# Nanobody swaps against a DDE Tnp4 domain-containing protein

The target was a DDE Tnp4 domain-containing protein from Eumetazoa, possibly a single domain of it.

Target sequence: MPSQFRIKYPNTRIIIDCTEIFIQRPSSLTSQTSTFSNYKHHNTMKFLVGITPSGVISFVSEGWGGRVSDRQITEESGLLDMLDTGDSVMADKGFTITDLLSKKGCSLNIPPFRGQSHQFSVEDVHLTQEIAQLRIHVERSIGRVKNFHIFDGVLPLSMSPIASKVFQVCCWLTNFDVPLVEDNKLFFFHSSCKK

Its site combined a largely hydrophobic helical face, including K165, Q168, V169, W172 and F176, with a neighbouring strand, S58 to V60.

Starting nanobody: QVQLVESGGGMVQPGGSLRLSCAASGFTDDDSFASWVRRAPGKGPEWVSTILRDLDLTSYAESVEGRFTISRDNAKNTLYLQMNSLKPEDTALYYCAKNPGGGFPLTNAYWGQGTQVTVSS

Modelled complex:
């Protein structure tokens, strides 16, 4: 972690973001509503992912219906239980979780966006660029998870009962720095299932 | 207390076979997945194989696909790795790892101490 980042954000514990995988439209109207993501314009399963400043995926939630808010998944996924007093969580502006973190003695850091302040010093511009690099590393880590070909296209409904575990396995594999573009590794999960 | 103990390593000639075992104790309500991971001399950890407990779904690294078979015996709480057609490149310290399930936190996997596999003429 860059030294100026440590001075301004000295206790960043984890950087969180949500990601979604596409699922087949469920047959029940209740499931259709709870899984439909207005952001993706599709039925999805949503995961909260946490990544350390060093780039290690250290938290991944169960799958939730894609309509779930970032606040609700943060409150109910178990992330808050891993935090210690004084920890800082970095998240997008859309995470309305300051009160949840305050109850744990923790803080929320929202990275500045380009154009958020016309009073950035040269040091603030440099720190903003370093924070943006951290966010890029987080996006790359999530992207590497989603490079597993089981997540290409739309996940069949028959996969819904195991989708959380499959996503968690892919996160585990990503931490080993495995070349994830090999097409068939996770595809064999399905072909190895014996009924 | 949770404990994982690997066994079954040893020396074998190229083309030989070994079966590794990982005995687990102290786990309750285990809906986790379990993995074999190896570390060759001078290299970082390399994932070998994973099995999902609930569905017996298996996955393998490309370097071992078709040669290695992961399996488990729930009654004995034991994980296995059958290794066939062994190559010198398979020489490594082999660990079993169990993830407790759920999403929290991935870095809290339980590891054994490892068992050495050496493939040489």
């Amino acid at each position: 972690m860059p030294s100026q980042f440590r001075i301004k954000y000295p206790n960043t514990r984890i950087i969180i973001d949500c990601t979604e995988i596409f699922i087949q439209r469920p047959s029940s109207l209740t499931s259709q509503t709870s899984t439909f993501s207005n952001y993706k314009h599709h039925n999805t399963m949503k995961f909260l992912v946490g990544i350390t400043p060093s780039g290690v995926i250290s938290f991944v939630s169960e799958g939730w219906g894609g309509r779930v808010s970032d606040r609700q998944i943060t409150e109910e996924s178990g992330l808050l239980d891993m935090l210690d007093t004084g920890d800082s969580v970095m998240a997008d502006k859309g995470f309305t979780i300051t009160d949840l973190l305050s109850k744990k003695g923790c803080s929320l850091n929202i990275p500045p966006f380009r154009g958020q302040s016309h009073q950035f010093s040269v040091e603030d511009v440099h720190l903003t660029q370093e924070i943006a690099q951290l966010r890029i590393h987080v996006e790359r880590s999530i992207g590497r998870v989603k490079n597993f070909h089981i997540f290409d296209g739309v996940l069949p409904l028959s996969m819904s009962p195991i989708a959380s575990k499959v996503f968690q396995v892919c996160c585990w594999l990503t931490n080993f720095d495995v070349p994830l573009v090999e097409d068939n590794k996770l595809f064999f999960f399905h072909s190895s299932c014996k009924k | 207390q949770v404990q994982l103990v690997e066994s079954g390593g040893g020396m074998v000639q190229p083309g030989g076979s070994l079966r590794l075992s990982c005995a687990a104790s102290g786990f309750t309500d285990d809906d986790s997945f379990a993995s074999w991971v190896r570390r060759a001399p001078g290299k970082g950890p390399e994932w070998v194989s994973t099995i999902l407990r609930d569905l017996d779904l298996t996955s393998y690294a490309e370097s071992v696909e078709g040669r290695f078979t992961i399996s488990r015996d729930n009654a004995k709480n034991t994980l296995y790795l059958q290794m066939n057609s062994l190559k010198p490149e398979d020489t490594a310290l082999y660990y079993c790892a169990k993830n407790p399930g759920g999403g929290f936190p991935l870095t809290n996997a339980y590891w054994g101490q490892g068992t050495q596999v050496t493939v040489s003429s």

Each chain is numbered sequentially, without an antibody numbering scheme. All structures were predicted, and the binding outcomes were computed from their interfaces, not measured. Each round made swaps in the reference, the best design up to that point.

## Round 1: D54K+L106F+T107A

In CDR2, D54 grazed target K165. In CDR3, L106 lay against target I57, S58, V60 and C171 and hydrogen-bonded backbone to backbone with S58, which T107 also touched. The binder bearing these swaps was predicted to engage the target far less tightly than the reference. No reliable pose emerged. Crowding at position 106 or repulsion between lysines may have contributed.

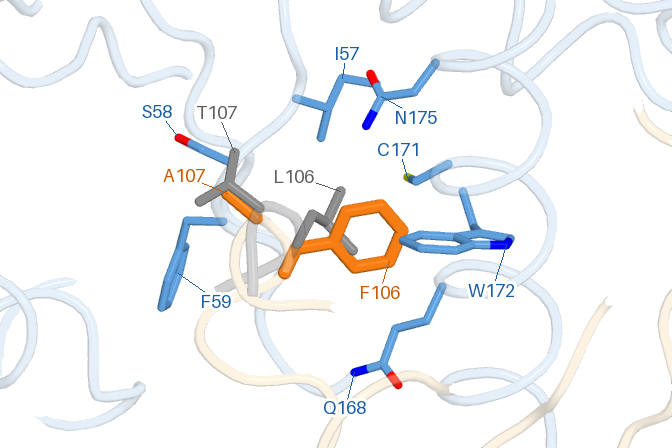
L106F+T107A, with old side chains in gray, new ones in orange, and target residues including I57, S58 and C171 in blue. Dashes in these pictures mark polar contacts in a single prediction; the text goes by what most predictions agree on, which may be fewer bonds.

## Round 2: G103V+F104Y+L106G

In CDR3, G103 shared a backbone hydrogen bond with target V60, F104 brushed target F59 and V60, and L106 bridged strand and helix. Against the reference, the variant lost heavily on predicted affinity. It could not be placed with confidence. Removing the leucine plausibly left a cavity, and valine may have strained the loop.

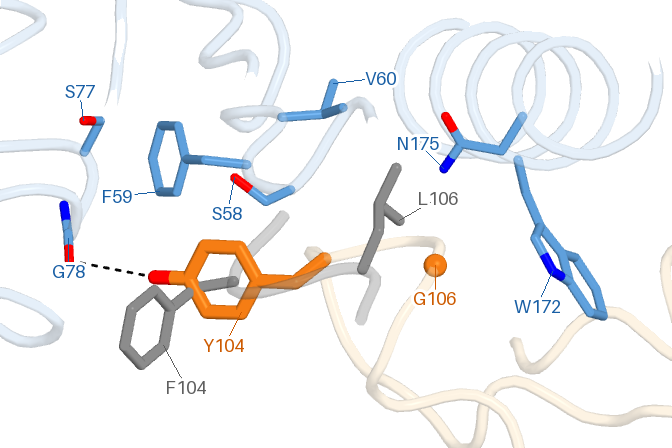
L106G+F104Y near target S58, F59, V60 and W172.

## Round 3: T58I

T58 in CDR2 made a hydrogen bond involving backbone with target S192. For the binder carrying T58I, the modelled association was favored over the reference, and it became the new reference. I58 rested on target S191 and formed a backbone hydrogen bond with target F189, while binder D54 and L57 gained packing on target K165 and F188, respectively. Isoleucine suits extended backbones and may have helped CDR2 pair with the target's tail.

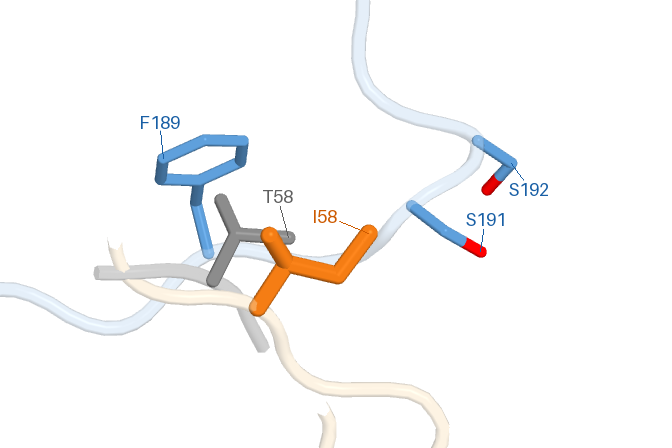
T58I beside target F189, S191 and S192.

## Round 4: F104L

F104 in CDR3 only skimmed target F59 and V60. Seemingly, the variant's predicted affinity was about the same as that of the reference, which was retained. Leucine made equally faint contact, suggesting that the ring contributed little. Binder L52 and S59 lost their packing on target F188 at no evident cost.

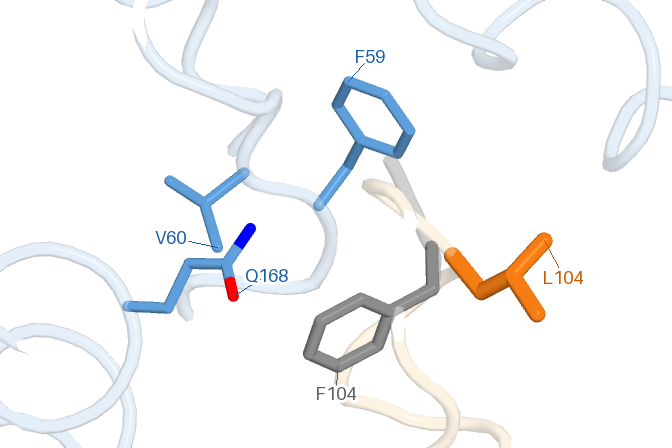
F104L with target F59, V60 and Q168.

## Round 5: G101F+F104L+P105L

Within CDR3, G101 had no stable partner, F104 brushed the target strand, and P105 sat against target M82. After these swaps, the binder showed a large predicted loss in affinity relative to the reference. Its pose was uncertain. Since F104L alone had been neutral, the cause probably involved the other swaps, perhaps through loss of proline's hold on loop shape.

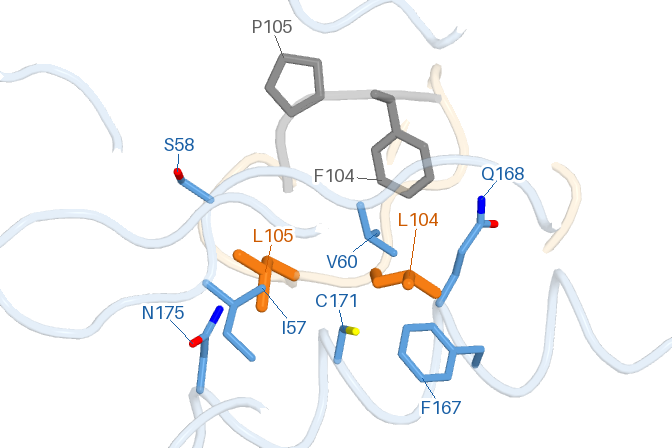
F104L+P105L overlaid on the earlier pose, near target I57, S58, V60 and C171.

## Round 6: F104L+L106G+A109Q

In CDR3, F104 was peripheral, L106 nestled between the target's strand and helix, and A109 touched target W172. Once these swaps were made, binding was expected to fall far below that of the reference. No dependable pose was found. As in round 2, stripping the side chain from L106 was a likely cause, though neither round isolated it.

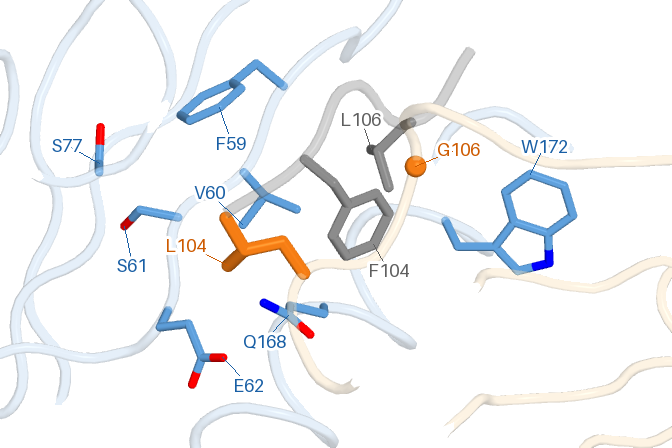
L106G+F104L overlaid on the earlier pose, near target F59, V60 and W172.

## Round 7: N99Q+G101F+F104P

In CDR3, N99 leaned on target W172, G101 had no lasting contact, and F104 grazed the target strand. This binder was predicted to engage the target about as tightly as the reference, and was not kept. In a shifted pose, Q99 still met target W172, P104 met target F59, and F101 covered target K165, Q168 and V169. Packing lost by binder F33, T50 and L52 may have cancelled those gains.

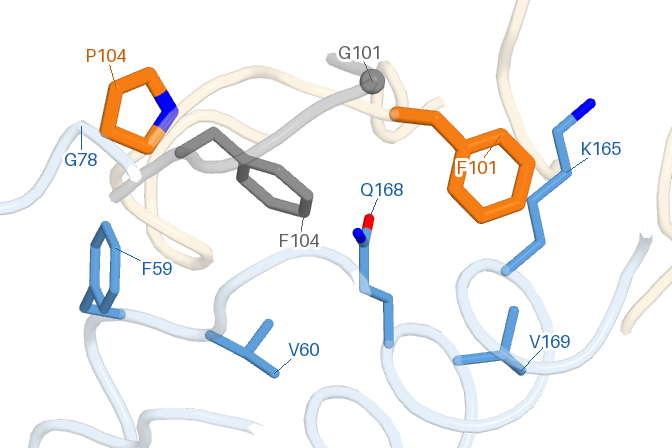
F104P+G101F with target F59, K165, Q168 and V169.

## Round 8: L52F+D56R+G102L

In CDR2, L52 contacted target K165 and F188, and D56 paired its backbone with target S191. In CDR3, the G102 backbone hydrogen-bonded to target E62. Against the reference, the variant lost by a wide margin on computed affinity. There was no trustworthy pose to explain why, though every swap added bulk at an existing contact.

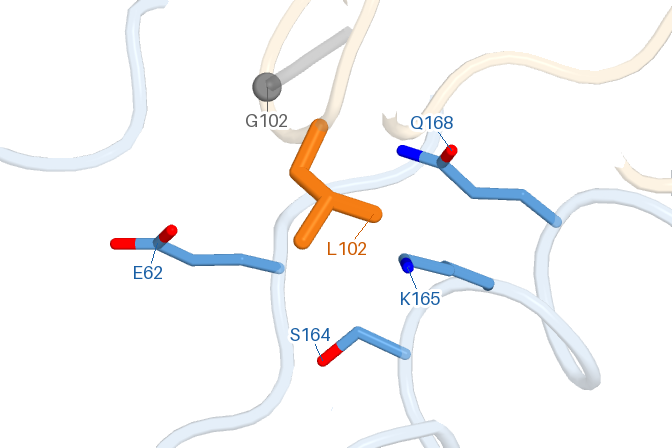
G102L among target E62, S164, K165 and Q168.

## Round 9: D54Y

D54 in CDR2 lay against target K165 and formed a salt bridge with it. For the binder carrying D54Y, the predicted association was strongly disfavored relative to the reference. No convincing pose remained. Together with round 1, this suggested that the acid's pairing with the lysine mattered in this pose, although both replacements were also larger.

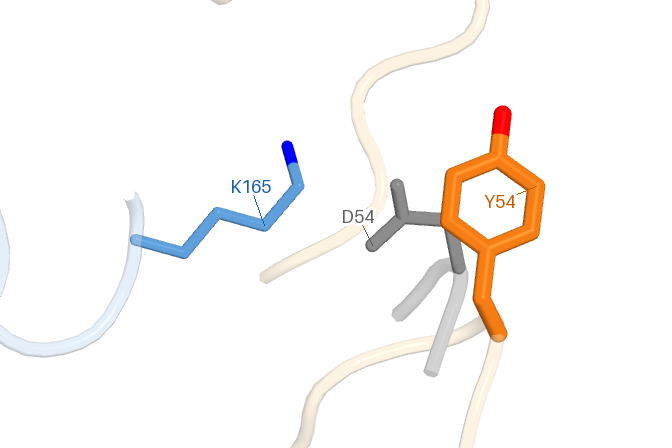
D54Y overlaid on the earlier pose, beside target K165.

## Round 10: L52I+G101F+F104L

L52 in CDR2 touched target K165 and F188, while G101 and F104 in CDR3 made little or no contact. The variant's computed affinity appeared higher than that of the reference, and all three swaps were carried forward.

The pose moved, placing I52 on target V169 and F101 across target K165, Q168 and V169. Binder L55 took over from D54 in packing on that lysine. G101F+F104L had also been present in round 5, so any benefit from the ring apparently depended on its surroundings, perhaps I52 or the retained P105.

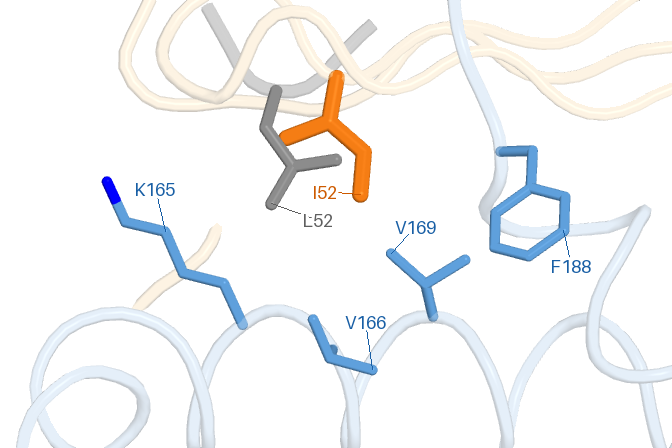
L52I with target K165, V166, V169 and F188.

## Round 11: F101Y

F101 in CDR3 spanned target K165, Q168 and V169. After F101Y, the binder showed a loss in modelled affinity relative to the reference. In the altered pose, tyrosine reached only K165, which lost its salt bridge to binder D31. The added hydroxyl probably fitted poorly where the plain ring had lain against the helix.

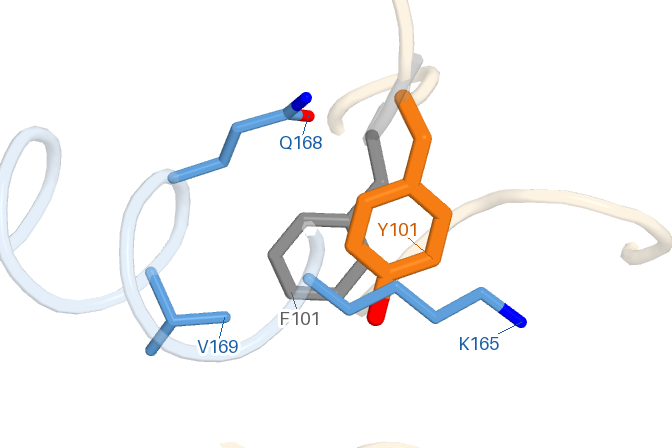
F101Y beside target K165, Q168 and V169.

## Round 12: P100S+L104M+P105Y

In CDR3, P100 had no consistent contact, L104 skimmed target F59 and V60, and P105 rested on target M82. With these swaps in place, binding was expected to decrease relative to the reference. The binder shifted, with M104 gripping the target strand and Y105 hydrogen-bonding to the backbone of target G78. However, F101 came off target K165 and Q168, and framework W47 came off target F176. The losses on the helix seem to have outweighed the gains.

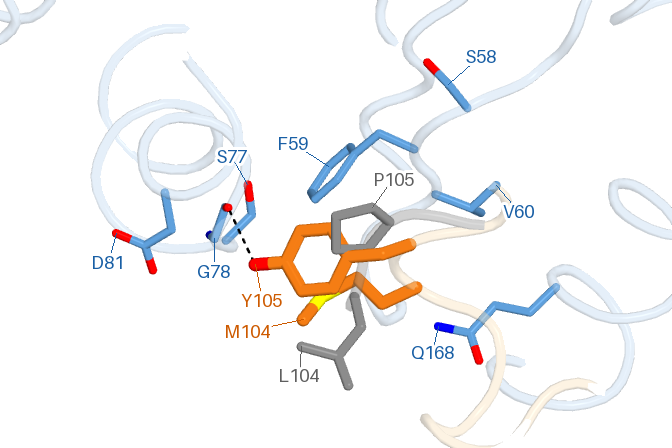
P105Y+L104M near target F59, V60 and G78.

## Round 13: N99Q+G102P+P105L

In CDR3, N99 contacted target W172, G102 grazed target E62 and Q168, and P105 met target M82. The binder bearing these swaps was predicted to hold the target about as tightly as the reference, which stayed in place. The pose changed and all three new residues made only glancing contact, so the contacts did not explain the tie.

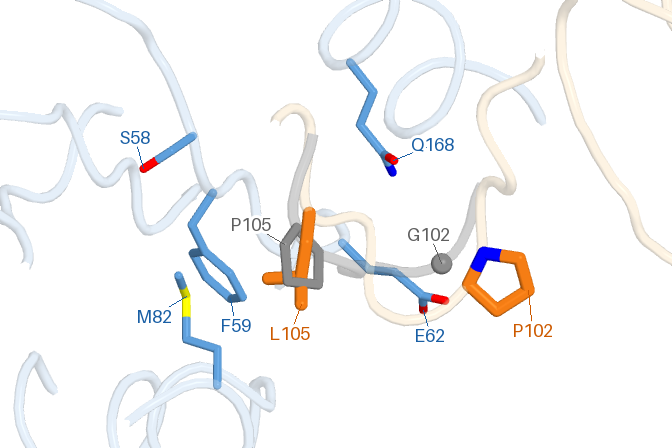
P105L+G102P with target S58, F59, E62 and M82.

## Round 14: G102N+P105L+A109Q

In CDR3, G102 lightly touched target E62 and Q168, P105 lay on target M82, and A109 lay on target W172. Against the reference, the variant won on predicted affinity and replaced it.

The loop slipped by one residue. L105 took over the hydrophobic niche of L106 and its backbone bond to target S58, L106 moved onto target V56, and L104 reached target M82. Q109 hydrogen-bonded to target W172, while N102 hardly made contact. P105L and A109Q had each appeared earlier without a gain, so the benefit probably came from the combination.

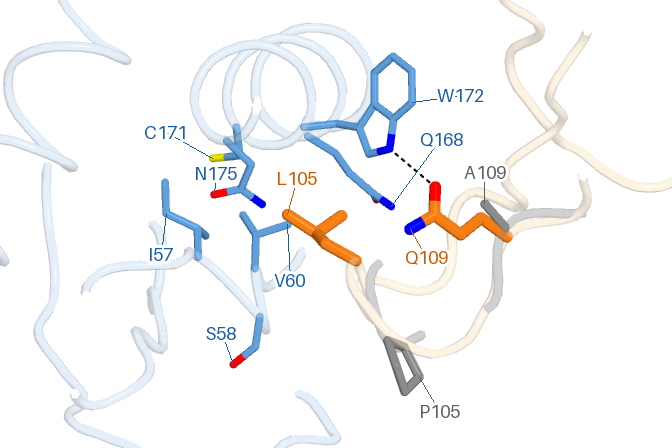
P105L+A109Q near target I57, S58, V60 and W172, with the earlier binder overlaid on the variant's pose.

## Round 15: F33E+F101E+N102L

F33 in CDR1 covered target V169 and W172. In CDR3, F101 covered target K165, Q168 and V169, and N102 brushed target Q168. For this binder, the computed association was heavily disfavored relative to the reference. It could not be reliably positioned. Replacing two rings with acids likely removed hydrophobic packing and put charge against a nonpolar surface, though leucine at 102 had also accompanied the loss in round 8.

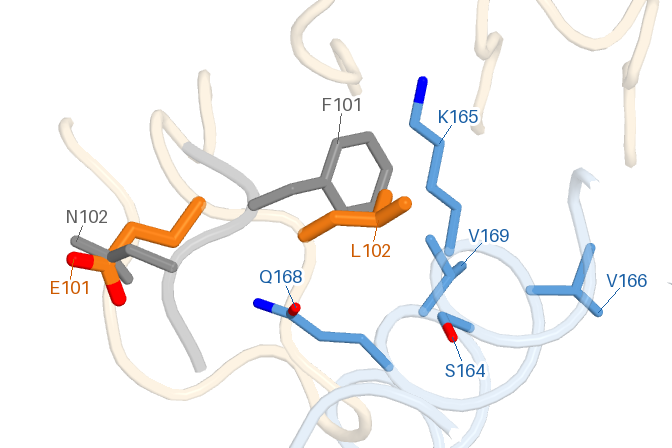
F101E+N102L overlaid on the earlier pose, near target K165, Q168 and V169.

## The final design and what the target wanted

The best design came from round 14 and carried L52I+T58I+G101F+G102N+F104L+P105L+A109Q. It was predicted to bind far better than the start, with moderate confidence in its modelled interface.

Final sequence: QVQLVESGGGMVQPGGSLRLSCAASGFTDDDSFASWVRRAPGKGPEWVSTIIRDLDLISYAESVEGRFTISRDNAKNTLYLQMNSLKPEDTALYYCAKNPFNGLLLTNQYWGQGTQVTVSS

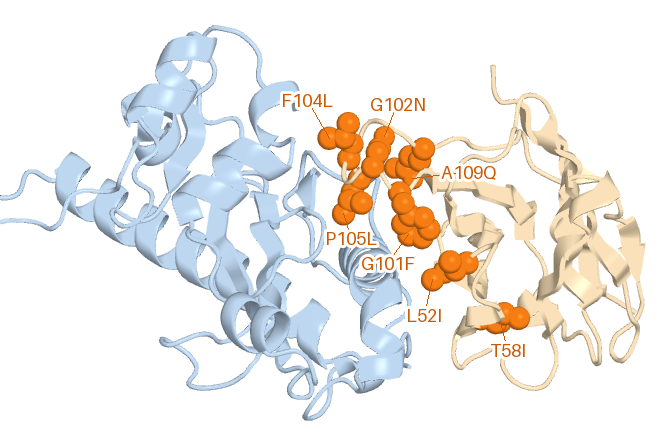
The final complex, with the target in pale blue, the binder in pale orange, and side chains that differ from the start as orange spheres.

The predictions favored hydrophobic cover along the target helix. Binder F33, I52 and F101 surrounded target V169, while framework V37 and W47 covered target F176. Polar partners completed the patch, with binder D31 pairing with target K165 and binder Q109 with target W172.

At the strand, they favored backbone hydrogen bonds to target S58 and V60, made by a CDR3 leucine and G103. That leucine, first at 106 and later at 105, filled the niche between strand and helix. Isoleucine at binder position 58 helped on its own, although it was not among the final contacts, and position 104 tolerated several nonpolar side chains.

The predictions argued against tyrosine at binder positions 54 and 101. Less directly, from combined swaps, they also disfavored acids in place of F33 and F101, leucine at 102, shrinking or enlarging the leucine in the niche, and gaining strand contacts at the expense of the helix.